# Fitting a helical minibinder to a clostridial DUF3277 protein

The target is a DUF3277 family protein from Clostridia. Its binding site is a patch of largely nonpolar strand residues, bordered by polar loops, charged side chains and a helix.

Target sequence: MGTVKTYSSRQVMIAFGNHSVSGYADDSFVTIEAKGDGVMSKTGCDGEIARAIDPNDQYSIKVVVLQTSPTNKFLQDKYTLDKKTGNGTFPVLIKDLKGGTLFSCDEAWVTKPASRVYGKDTNNREWTIETGAGELKEG

Starting minibinder, 69 residues: DEDDDDEDEEIEDIKGFIPIAAAMLKELKEEGDPEFAEILRRLEKRLERRLRRLKERRARKRREKKKRR

The predicted pose of the binder on its target:
């Protein structure tokens, strides 16, 4: 299982390419999850314990923003470009201002158009972003 | 010309990202966390290499376009 992080809107800075993300939802607006299984163990038929390292360094990032956020246009345009051309990838940096968390990757892409999220802040938009090899550091 | 537009967008994203990332990480560098500084250094180095490759690819396409005329 990978690492899961949830951040409040006032404590996290996110850069997607040349765009600084804004207009975050009030609660649980960023999630960073490793897609690989990390370090695994298996019990063999003879009872030995074997360790395996998953080489998959991809992450999944979910960002929830208000319907009015300019981030919606940026991400939708990247999705459309990527669907048409395969060239809609962008670098990512995410920095937690209160904690010591830093995430970075050279390439990320929008996997699908935004989902609608209803709750205390109605008409939110959830974007799902996959990455190439990423690096997550905890402070 | 549309192929150039695709590369131009990717080039502009990386060009814009580097100073944004540097500004976001400046406080961390000044606070002396060597792990964050190393992450920034590696990221900047990889992105600068990618930017160079994209610019060279764009320049090659522009030379080929001139030869066809």

The binder's first helix runs from target Leu81 and Thr85, past the Asn18 loop, and across the central patch of Ala15, Pro91, Val92 and Leu93. Its second helix meets target Leu102 and a charged rim of Asp106, Glu107, Glu135 and Lys137.

All structures and outcomes here express a prediction model's view, not laboratory measurement. Each candidate is made from, and compared with, the parent: the best design so far. Substitutions always refer to the binder.

## The central patch and its edges

The first candidate combines p.Glu9Ser, p.Phe17Val, p.Met24Val and p.Phe36Asp. In the parent, Glu9 touches target Leu81, Phe17 covers the central patch, Met24 meets target Met13 and Leu93, and Phe36 lies against target Leu102 and Lys137. Our model suggests that the set has little effect on recognition, so the parent stays. Val17 keeps only target Pro91, but Ser9 hydrogen-bonds to target Lys78 and Asp36 forms salt bridges with target Lys95 and Lys137. Polar gains may offset lost packing.

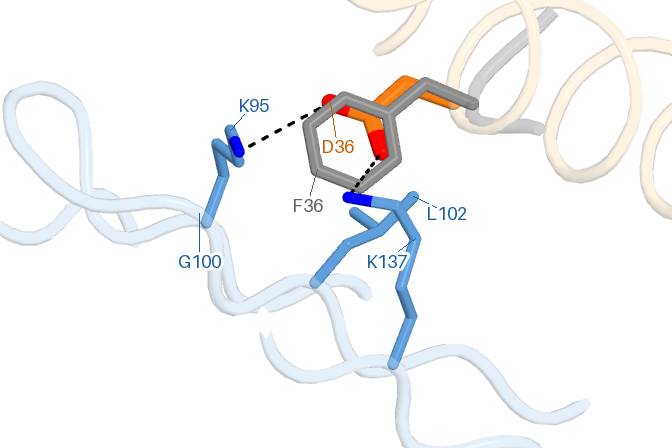
The p.Phe36Asp site, with the old side chain gray, the new one orange, and target Lys95, Leu102 and Lys137 blue. These views use one predicted model apiece and draw its polar contacts as dashes; a bond that most other predictions lack is treated as absent in the text.

Next, p.Asp6Ala and p.Ile20Phe replace residues touching target Thr85 and Asn18, respectively. Carrying both, the binder is predicted to attach more firmly, and it becomes the parent. Ala6 reaches target Leu81 as well as Thr85, while Phe20 reaches target Ala15. Either added nonpolar contact could account for the gain.

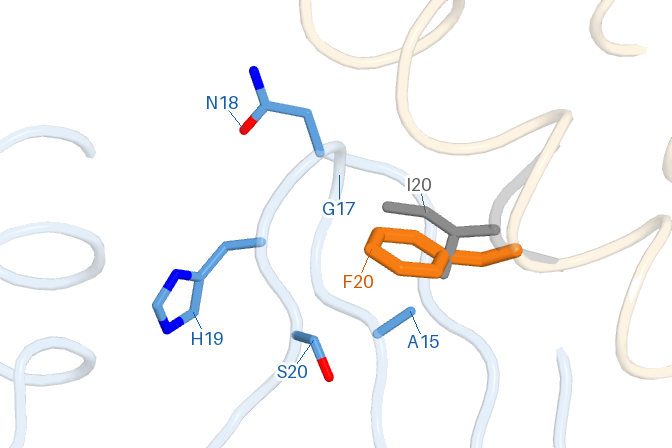
The p.Ile20Phe substitution beside target Ala15, Asn18, His19 and Ser20.

The pair p.Phe36Asp and p.Leu43Phe alters the second helix, where Phe36 spreads over target Lys95, Leu102 and Lys137 through Gly139, and Leu43 touches target Asp106. Binding holds about steady, per the model, and neither is kept. Asp36 again pairs with both lysines, and Phe43 extends to target Leu93, Ser104 and Cys105. These gains may merely repay the loss of the broad ring at position 36.

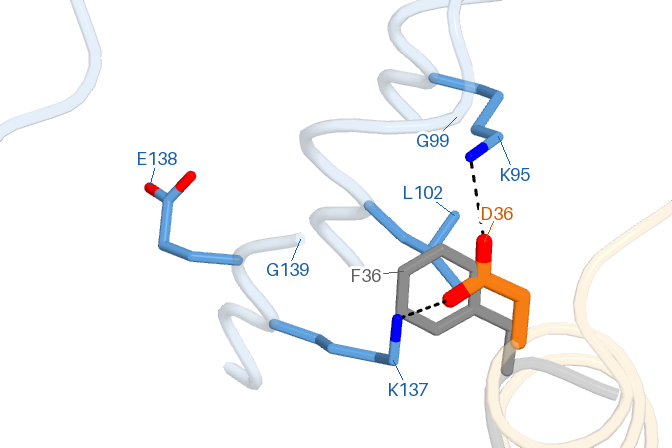
The p.Phe36Asp substitution among target Lys95, Leu102, Lys137 and Glu138.

With p.Leu28Tyr and p.Glu31Leu, the changes fall near target Lys95, which Leu28 contacts and Glu31 only grazes. Our model suggests that recognition is essentially unchanged, and the parent stands. Tyr28 meets the same lysine and Leu31 finds no lasting partner, so the new side chains appear to add little.

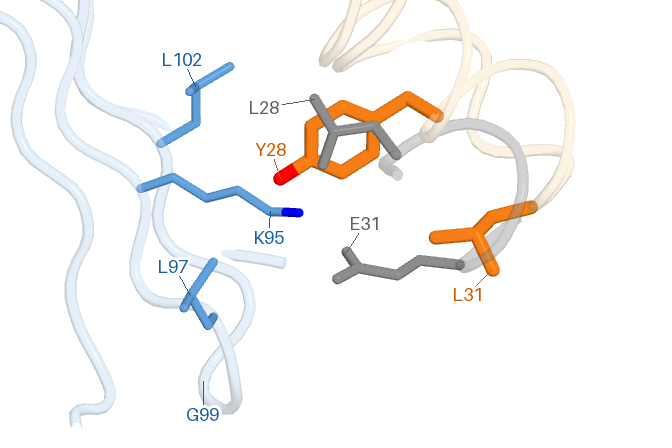
The p.Leu28Tyr and p.Glu31Leu substitutions near target Lys95, Leu97 and Leu102.

Another candidate joins p.Phe17Met, over the central patch, with p.Leu43Phe, beside target Asp106. Carrying these, the binder is expected to attach more firmly, and both pass into the parent. Met17 retains all the partners of the old ring, while Phe43 rests on target Leu93 and Ser104. Flexible methionine may cover the patch while accommodating the new ring, although neither substitution is tested alone.

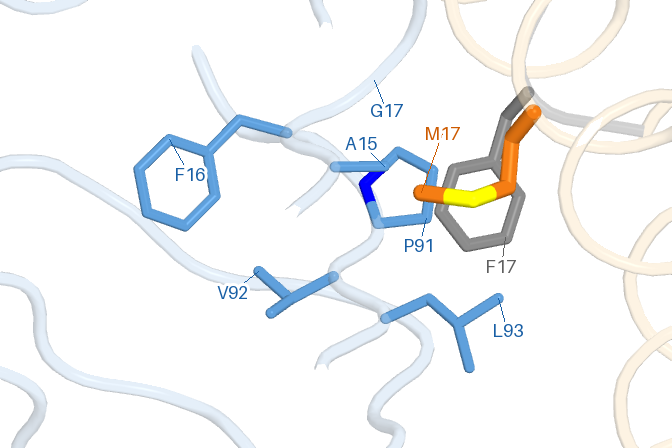
The p.Phe17Met substitution over target Ala15, Gly17, Pro91, Val92 and Leu93.

## The target helix, the loops and the charged rim

The substitutions p.Ala6Leu, p.Glu12Phe, p.Ile39His and p.Arg46Tyr come together. Binder Ala6 sits against target Leu81, Thr85 and Asn87, and Glu12 brushes target Asn18. Ile39 contacts target Leu102, Glu135 and Lys137, while Arg46 pairs with target Asp106. Binding drops sharply, per the model, and the candidate is discarded. His39 adds hydrogen bonds to target Ser104 and Glu135, but Tyr46 cannot keep the salt bridge, and binder Glu9 leaves target Leu81. Lost charge pairing and crowding at position 6 are both plausible causes.

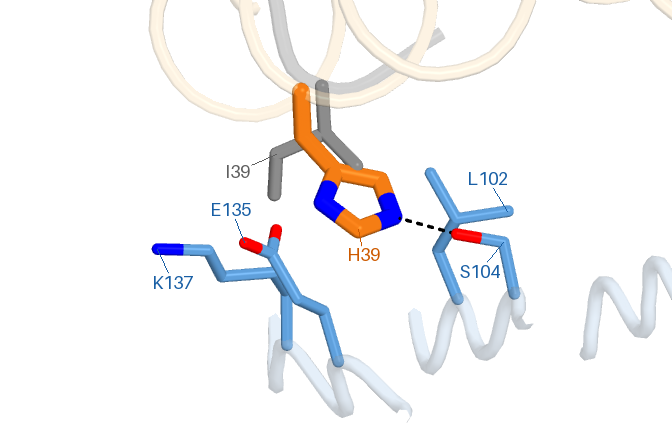
The p.Ile39His substitution beside target Leu102, Ser104, Glu135 and Lys137.

The next set is p.Ala6Val, p.Ile14Arg, p.Leu47Phe and p.Arg50Lys. Ala6 faces the target helix, Leu47 touches target Pro91, Ile14 skims that proline, and Arg50 pairs with target Glu107. Our model suggests that the set greatly hinders recognition, so the parent remains. Arg14 takes over the salt bridge and Phe47 adds target Asp106, but Lys50 has no stable partner, and binder Val6 and Glu9 both lose target Leu81. The relocated charge pair apparently cannot compensate for the altered fit.

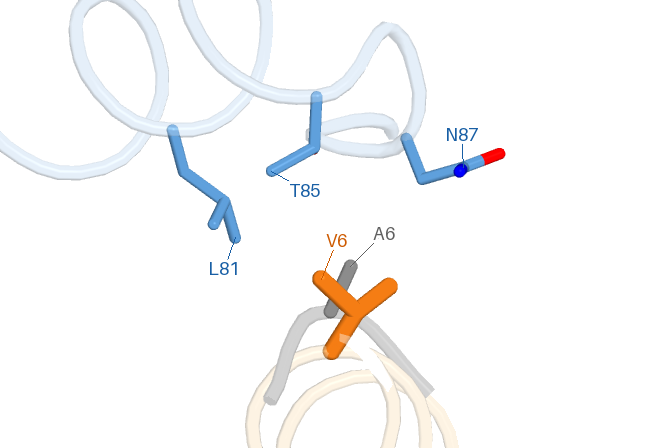
The p.Ala6Val substitution facing target Leu81, Thr85 and Asn87.

In p.Gly16Tyr with p.Leu40Val, the original glycine scarcely reaches target Gly17 and Asn18, and the leucine contacts target Leu93 and Leu102. The binder is predicted to attach with about equal firmness, and the pair is set aside. Tyr16 lies against target Asn18 and hydrogen-bonds to Ser20, while the shorter Val40 loses target Leu93. The effects may cancel, or both may be small.

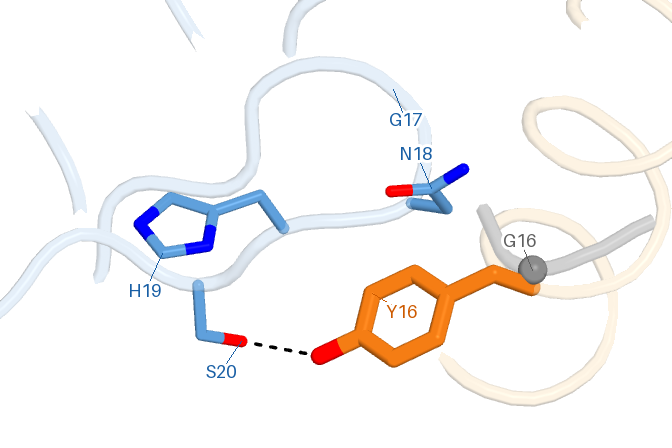
The p.Gly16Tyr substitution along the target loop from Gly17 to Ser20.

The neighbors changed by p.Ile39Lys and p.Leu40Trp both touch target Leu102, with Ile39 also meeting target Glu135 and Lys137, and Leu40 target Leu93. Modelled binding falls steeply, and the parent is retained. The model cannot place this candidate reliably, so no contacts explain the result. A charge beside target Lys137, or a bulky ring in a leucine-sized space, might disrupt the fit.

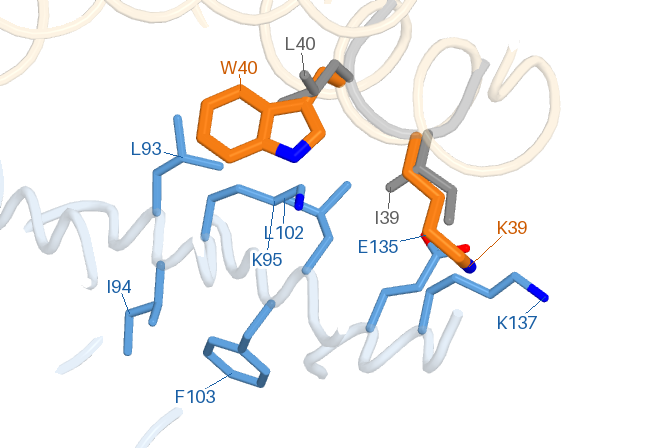
The p.Ile39Lys and p.Leu40Trp variant laid onto the parent's pose, near target Leu93, Leu102, Glu135 and Lys137.

The combination of p.Ala6Leu and p.Ile39Val enlarges the residue facing the target helix and shortens one lying on target Leu102. Our model suggests that it hinders recognition, and it is not kept. Val39 preserves the partners of isoleucine. Leu6, however, loses target Asn87, binder Glu9 loses target Leu81, and binder Asp13 loses its hydrogen bond to the target Asn18 backbone. This pattern suggests a displaced first helix.

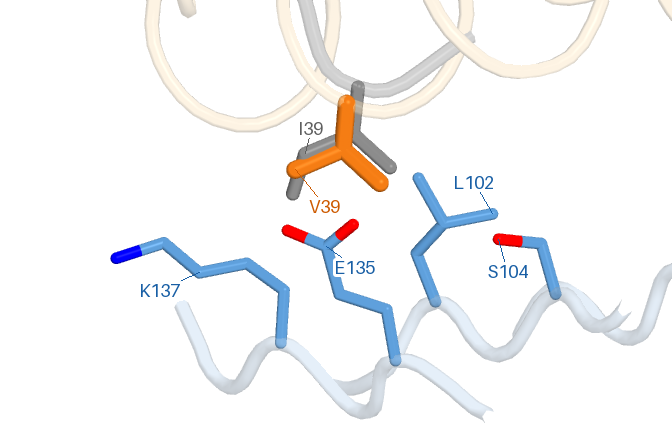
The p.Ile39Val substitution beside target Leu102, Glu135 and Lys137.

Now p.Asp13Gly accompanies p.Phe36Asp. Asp13 bonds to the target Asn18 backbone and pairs with target Lys78, while Phe36 covers the surface around target Leu102. Carrying both, the binder is expected to hold about as firmly, leaving the parent in place. Gly13 gives up those polar links, but Asp36 pairs with target Lys95 and Lys137, and binder Asp33 replaces Glu35 in pairing with the latter. Again, gains and losses may balance.

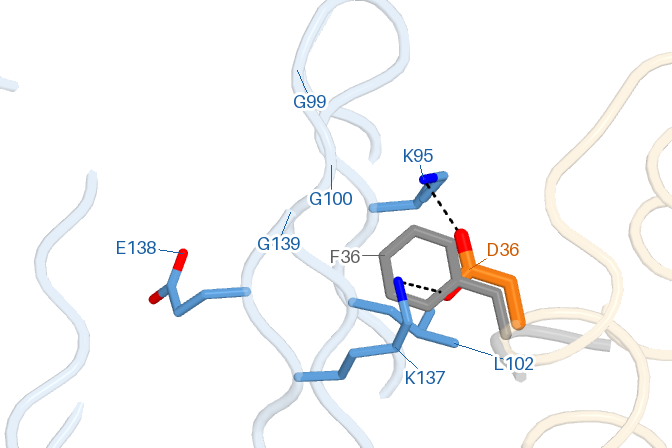
The p.Phe36Asp substitution with target Lys95, Gly100, Leu102 and Lys137.

A further candidate carries p.Glu2Lys, p.Glu35Asp, p.Arg46Val and p.Leu47Pro. The original residues meet target Lys84, Lys137, Asp106 and Pro91, respectively, with Glu35 and Arg46 forming salt bridges. Binding drops greatly, per the model, and the set is rejected. No dependable arrangement emerges from which to read contacts. Proline lacks the backbone hydrogen that a helix needs and may distort the second helix, while valine removes a charge partner.

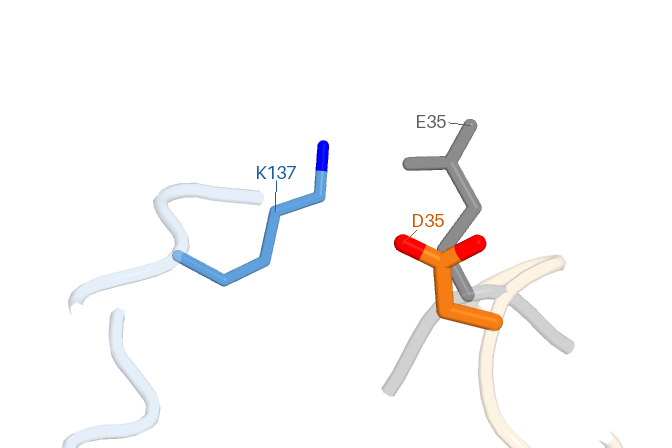
The p.Glu35Asp substitution near target Lys137, with the variant laid onto the parent's pose.

The pair p.Ala6Ile and p.Glu35Ile replaces the alanine at the target helix and a glutamate paired with target Lys137. Our model suggests that this hinders recognition, so the parent continues. Ile35 still touches the lysine but offers no charge, and binder Ile6 and Glu9 both lose target Leu81. Either change could contribute.

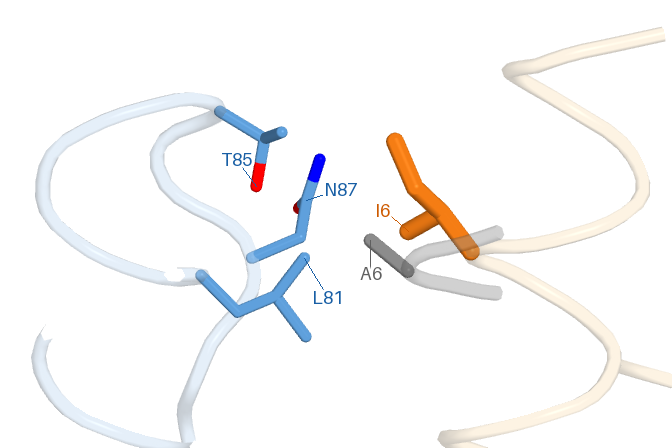
The p.Ala6Ile substitution facing target Leu81, Thr85 and Asn87.

With p.Ala6Val and p.Glu12Tyr, the same alanine changes alongside the glutamate that brushes target Asn18. The binder is predicted to attach less firmly, and neither substitution is kept. Tyr12 settles against that asparagine, but Val6 retains only target Asn87, and binder Glu9 again leaves target Leu81. A branched side chain at position 6 may hold the binder away from the target helix.

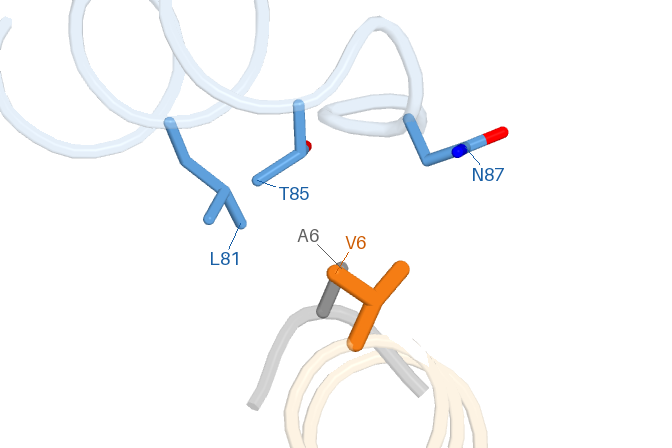
The p.Ala6Val substitution near target Leu81, Thr85 and Asn87.

## Along the binder's first helix

The substitutions p.Glu2Leu, p.Asp3Met, p.Glu12Ser and p.Met24Val span the first helix. Glu2 touches target Lys84, Asp3 grazes target Thr85 and Asn87, Glu12 brushes target Asn18, and Met24 contacts target Met13, Leu93 and Lys95. Binding rises, per the model, and this candidate becomes the parent. Leu2 and Met3 both rest on target Thr85, Ser12 hydrogen-bonds to target Asn18, and Val24 gives up target Leu93. Added packing at the helix tip and the new hydrogen bond are likely contributors, but their effects cannot be separated.

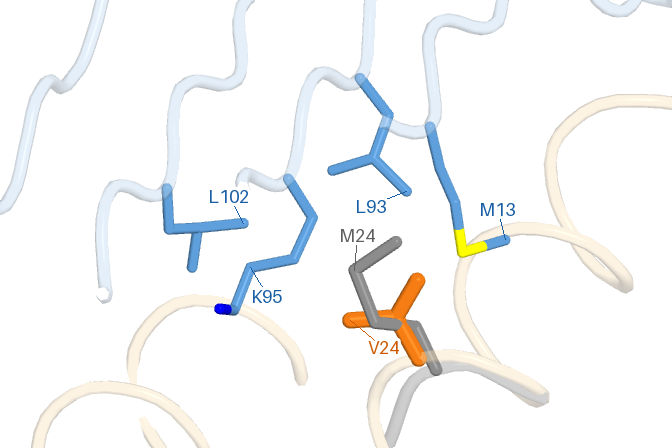
The p.Met24Val substitution near target Met13, Leu93 and Lys95.

The pair p.Ile14Val and p.Gly16Tyr replaces an isoleucine without a consistent partner and the glycine skirting target Gly17 and Asn18. Our model suggests that recognition hardly changes, and the parent stays. Val14 remains unengaged. Tyr16 again hydrogen-bonds to target Ser20 and touches Asn18, which binder Phe20 again releases, so the tyrosine may mostly redistribute contact.

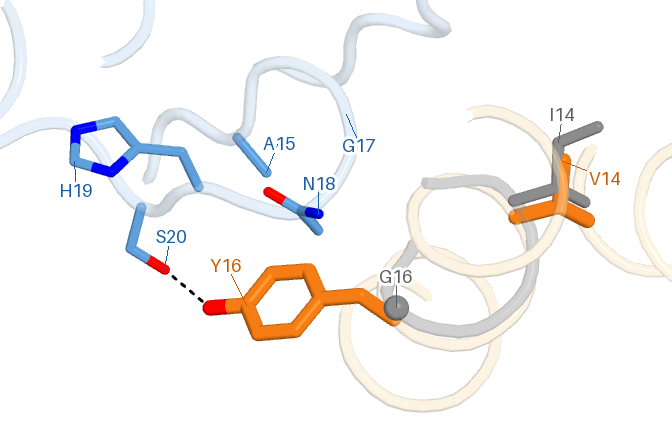
The p.Gly16Tyr and p.Ile14Val substitutions with target Ala15, Gly17, Asn18 and Ser20.

## The whole interface

The best design carries p.Glu2Leu, p.Asp3Met, p.Asp6Ala, p.Glu12Ser, p.Phe17Met, p.Ile20Phe, p.Met24Val and p.Leu43Phe. It is predicted to bind far better than the starting design, and its interface is modelled with confidence.

Final sequence: DLMDDAEDEEISDIKGMIPFAAAVLKELKEEGDPEFAEILRRFEKRLERRLRRLKERRARKRREKKKRR

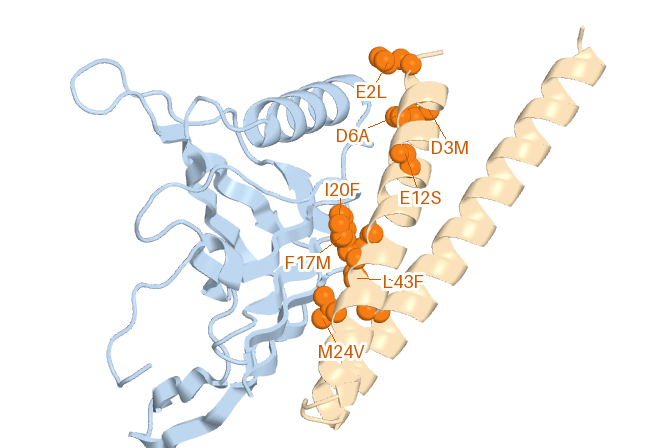
The final complex, with the target pale blue, the binder pale orange, and side chains that differ from the start as orange spheres.

The predictions favor a nonpolar center: binder Met17, Phe20, Leu40, Phe43 and Leu47 over the target's Ala15, Pro91 and Leu93 patch, with binder Ile39 against target Leu102. Around it they favor complementary charges, pairing binder Glu35, Arg42, Arg46 and Arg50 with target Lys137, Glu135, Asp106 and Glu107, respectively. Binder position 36 appears to accept either an aromatic ring or an acid.

Along the first helix, the favored combination has nonpolar residues at positions 2 and 3, alanine at 6, and a small hydrogen-bonding residue at 12. Every candidate with leucine, valine or isoleucine at position 6 fares worse in prediction, though always alongside other substitutions. With the same caveat, the predictions argue against removing the rim's salt bridges, combining lysine at 39 with tryptophan at 40, or placing proline within the second helix.